Interviewer: A loop tyrosine stands out at this site on an outer membrane protein beta-barrel domain-containing protein from Flavobacteriia.

The target sequence is: MKNAIYLIFILFFSANLFAQKDSLQLGDRYAEDQLYTSISYAQLFNQPETISRSGFSYAFSIGFIKDITLNKKGNVSFALGVGYGFDFFNHNLKVEEFNNVTSFGDASSLTSNLFKSHNLEVPLELRWRTSTANKYSFWRVYGGVKLLYNLSNKFEFEENSTVFNYNNVNSYNQFQYGLTLSAGFDEFNINVFYSLSPIFENATFNGEDVNSGILKFGLIFYIL

The starting minibinder, our first parent sequence, is: SKEEQIEAIIQEAEGKKRIAREIAARFEREIIEGYERAVASGKLSELEKKKAREDAIMRVQIVRIAKQLPIISVMNRMQQRIADVRHQ

What are the comparisons based on?

Designer: Every structure and every verdict on binding is computed, not measured.

Interviewer: In the binder's second helix, R77 packs against target Y136 and E187, hydrogen-bonds to the Y136 backbone and forms salt bridges with D186 and E187. Does R77T compromise binding?

Designer: No, it is predicted to roughly match the parent sequence, which stays. Threonine just hydrogen-bonds to E187. Removing a positive charge near target R140 may offset the lost contacts.

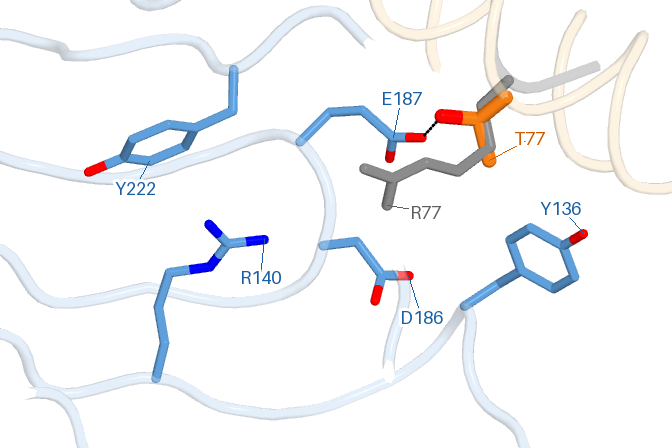
R77T near target Y136, R140, D186 and E187, with the old side chain gray, the new one orange and target residues blue. In every panel, a dashed line is a polar contact in that particular model; the text follows the consensus of the predictions, so the two can differ.

Interviewer: Binder N76 grazes target I223 and L224, and binder Q80 rests on Y136. What is the expected effect of N76D with Q80V?

Designer: Essentially none, so neither is kept. D76 brushes target L224 and V80 target R29. Binder I72 gains contact with I223, while R77 stops packing against Y136. These small changes may cancel.

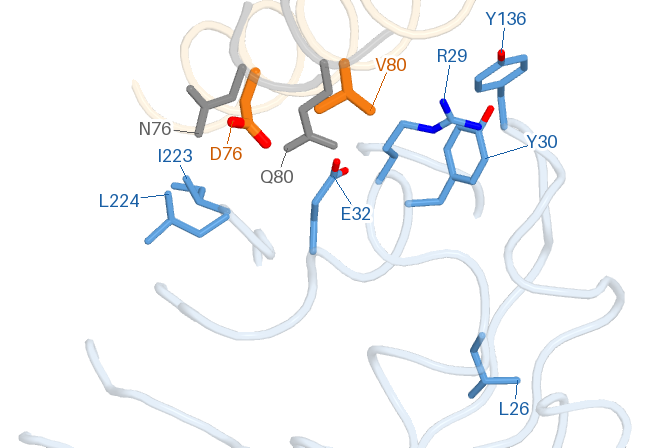
N76D and Q80V with target R29, Y136, I223 and L224.

Interviewer: Binder R81 also lies against target Y136. Judge R81D: does binding drop?

Designer: Yes, predicted binding drops, and no reliable pose emerges. Aspartate may be too short to cover the ring as arginine does.

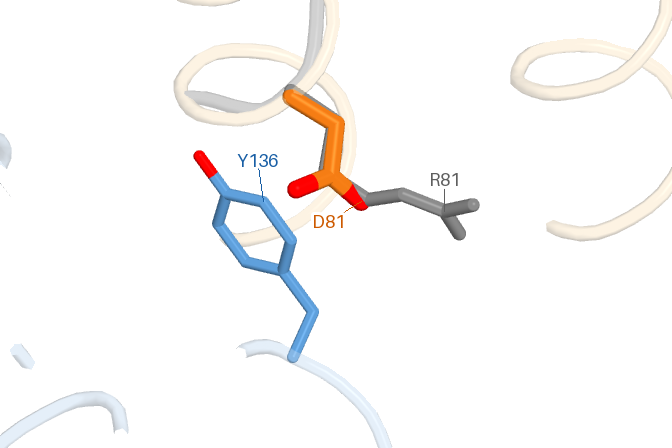
R81D laid onto the parent's pose beside target Y136.

Interviewer: K16, in the binder's first helix, forms salt bridges with target D186 and E187. Does K16W compromise binding?

Designer: Yes, severely, in the prediction. The pose is uncertain, but tryptophan cannot supply the positive charge this acidic loop probably favors.

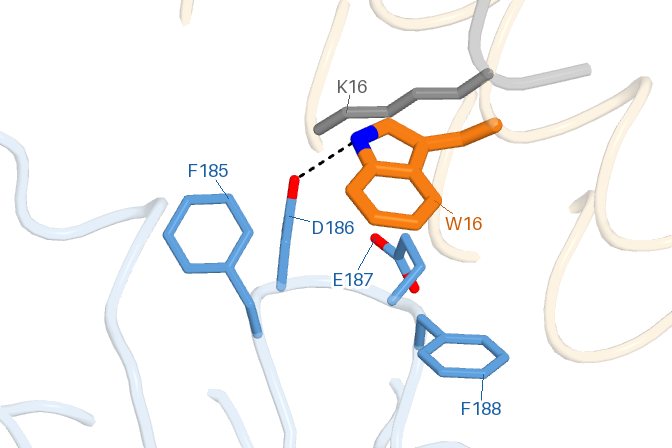
K16W with target F185, D186, E187 and F188.

Interviewer: Binder D84 hydrogen-bonds to target Y136. What should I expect from D84F?

Designer: It is expected to diminish binding. There is no dependable placement to inspect, though a bulky, rigid ring may fit poorly beside that loop.

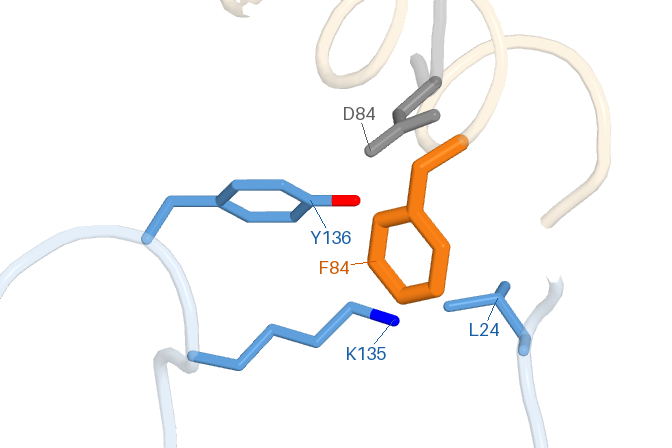
D84F with target L24, K135 and Y136.

Interviewer: Back at binder R81, against target Y136, does binding drop with R81F?

Designer: Yes, it is predicted to drop sharply, again without a trustworthy pose. Neither an acid nor an aromatic ring replaces arginine, suggesting that its flexible reach or its charge matters.

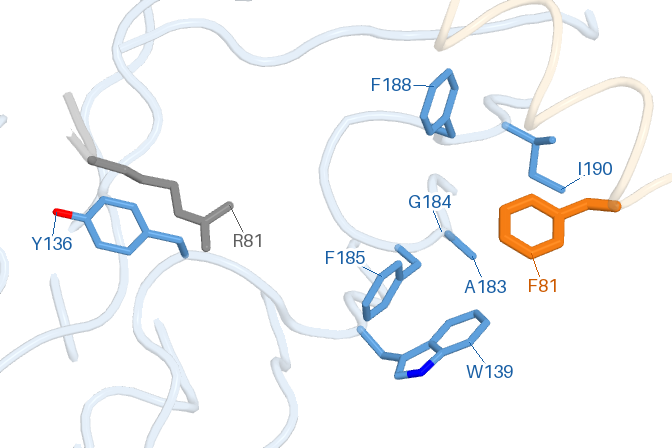
R81F laid onto the parent's pose, with target Y136, W139, F185 and F188.

Interviewer: Binder I62 sits against target I39, F56 and Y58. Does I62F compromise binding?

Designer: No, it is a large predicted improvement, and F62 enters the parent sequence. It touches the same residues, and its ring probably fills this aromatic, hydrophobic patch better. Elsewhere, binder L47 gains target S109, binder S73 trades E187 for F221, and R77 stops packing against E187.

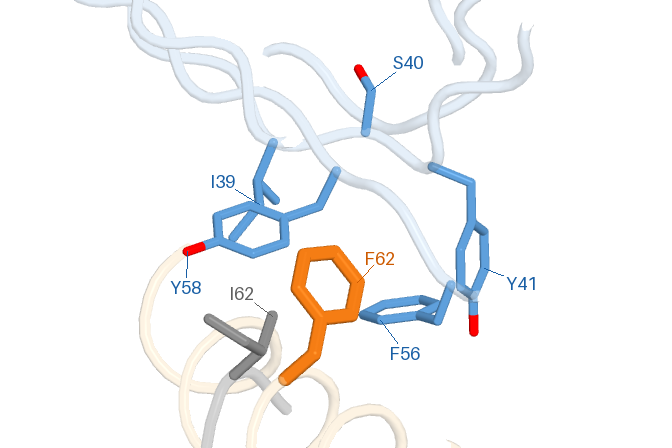
I62F with target I39, Y41, F56 and Y58.

Interviewer: The next step pairs F62L, at that patch, with R77W, replacing the arginine that meets target Y136 and D186. What is the expected effect?

Designer: Greatly diminished predicted binding, with no reliable pose. Losing the F62 ring is a plausible cause, but tryptophan could also crowd the loops, and this step cannot separate the two.

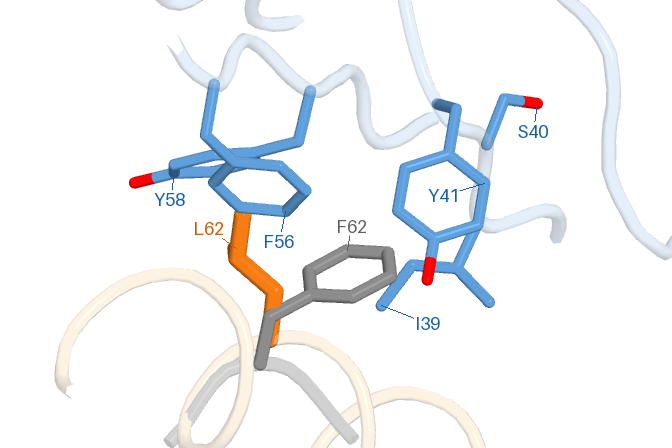
F62L laid onto the parent's pose, with target I39, Y41, F56 and Y58.

Interviewer: Binder D55 hydrogen-bonds to the backbone of target F56. Judge D55M: does binding drop?

Designer: Yes, computed binding drops. Methionine packs against F56, but the hydrogen bond goes, as does binder L47's contact with S109. A directional bond to the backbone seems worth more here than extra hydrophobic surface.

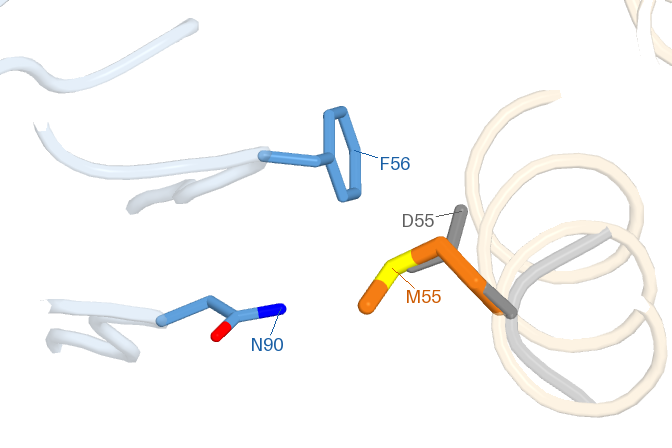
D55M near target F56 and N90, with the old binder laid onto the new pose.

Interviewer: Binder L47 leans on target S109 and T111. Does L47K compromise binding?

Designer: Yes, it is predicted to. Lysine keeps T111 and hydrogen-bonds to the S109 backbone, and R77 regains its E187 packing. However, binder K51 loses T111 and its hydrogen bonds to the backbone of target S108 and L110. The new lysine may displace its like-charged neighbor.

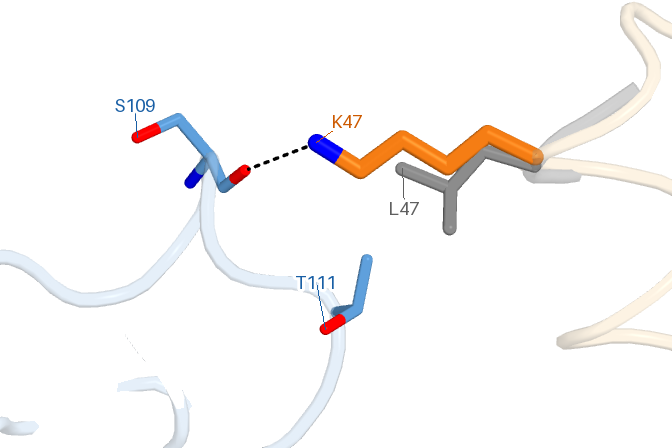
L47K near target S109 and T111, with the old binder laid onto the new pose.

Interviewer: Binder P70 touches target F221. What is expected of P70W?

Designer: It is expected to enhance binding, and joins the parent sequence. Tryptophan reaches both target F188 and F221. Other contacts rearrange: binder I65 replaces A66 against I39, for example, and binder M58 gains Y58. Aromatic packing probably helps, as may removing a proline from a helix.

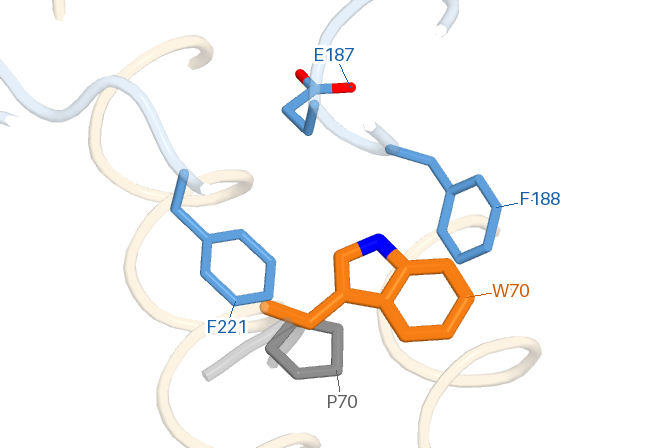
P70W with target E187, F188 and F221.

Interviewer: With W70 on those rings, binder S73 touches target E187 and F221. Judge W70F with S73T: does binding drop?

Designer: No, predicted binding climbs, and both edits carry forward. F70 keeps both rings and adds E187, while T73 keeps serine's partners. A smaller ring and an added methyl may fit more snugly, but neither edit can take the credit alone.

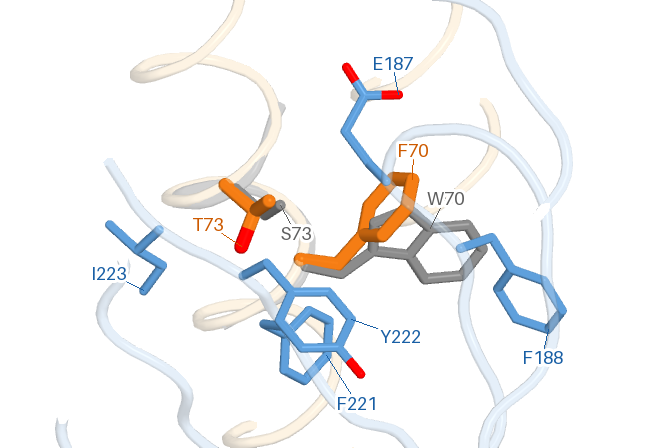
W70F and S73T with target E187, F188 and F221.

Interviewer: Binder D84 now forms a salt bridge with target K135, and both packs against and hydrogen-bonds to Y136. Does D84E compromise binding?

Designer: No, the prediction is about level, so D84 stays. Glutamate makes the same contacts in a shifted pose, which presumably accommodates its extra length.

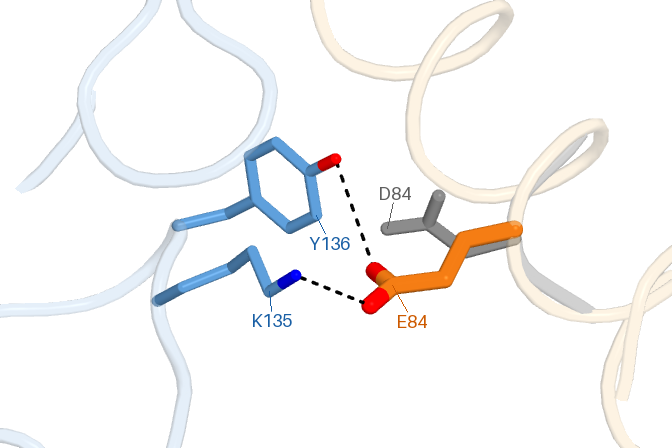
D84E near target K135 and Y136, with the old binder laid onto the new pose.

Interviewer: Binder I65 rests on target I39. What is the expected effect of I65M?

Designer: Little or none, so I65 stays. Methionine also meets I39, suggesting that either hydrophobic side chain serves.

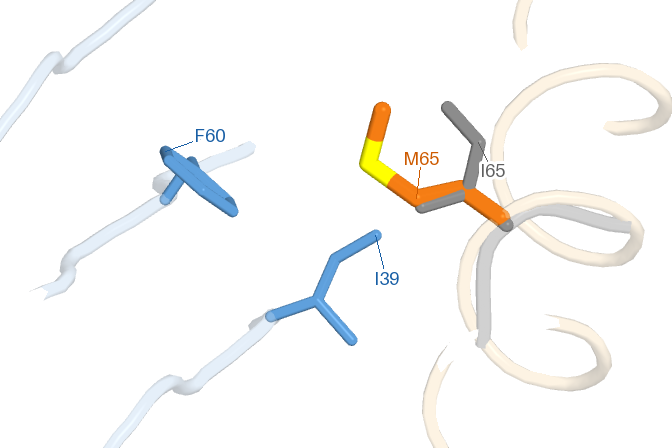
I65M with target I39 and F60.

Interviewer: Binder L47 touches target T111, and D84 engages K135 and Y136. Judge L47A with D84L: does binding drop?

Designer: No, predicted binding holds about steady, and the parent sequence stays. The pose shifts, A47 has no consistent contact, and L84 keeps only the Y136 packing. Binder K51 loses its bond to L110, while R77 gains packing with D186 and a salt bridge with E187, which may compensate.

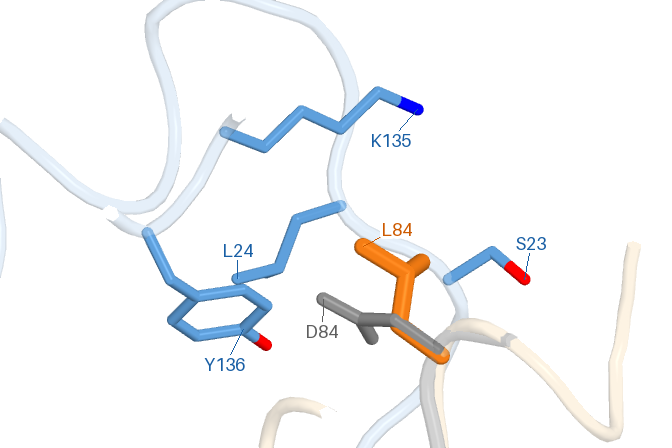
D84L near target K135 and Y136, with the old binder laid onto the new pose.

Interviewer: Which design ranks best overall?

Designer: The one carrying I62F, P70F and S73T, predicted to bind far better than the start, with a confidently modelled interface.

Its sequence is: SKEEQIEAIIQEAEGKKRIAREIAARFEREIIEGYERAVASGKLSELEKKKAREDAIMRVQFVRIAKQLFIITVMNRMQQRIADVRHQ

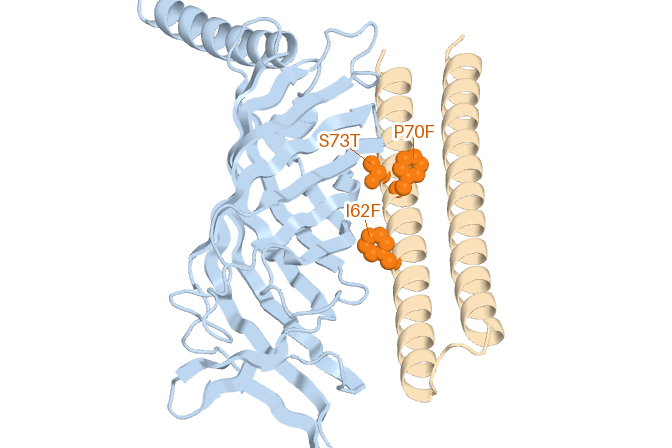
The final complex, with the target pale blue, the binder pale orange, and the side chains changed by I62F, P70F and S73T as orange spheres.

Interviewer: What does this target want from a binder?

Designer: The predictions favor a helix that lays aromatic rings on the target's hydrophobic surface: binder F62 against I39, Y41, F56 and Y58, and binder F70, accompanied by T73, against F188 and F221. Binder M58, I65 and L69 extend that face.

Around it, they favor polar anchors on the binder: positive K16 by the acidic D186 and E187, K51 and D55 bonding to target backbone, and arginine at 81 against Y136. Binder positions 65, 76 and 80 tolerate the edits tried, as 77 does threonine and 84 glutamate.

They argue against trading the anchors at 16, 55 and 81 for hydrophobic bulk, and against aspartate at 81, lysine at 47, phenylalanine at 84, or F62L combined with R77W. Added rings are favored over the target's hydrophobic strands, while those tried beside its charged loops lower predicted binding.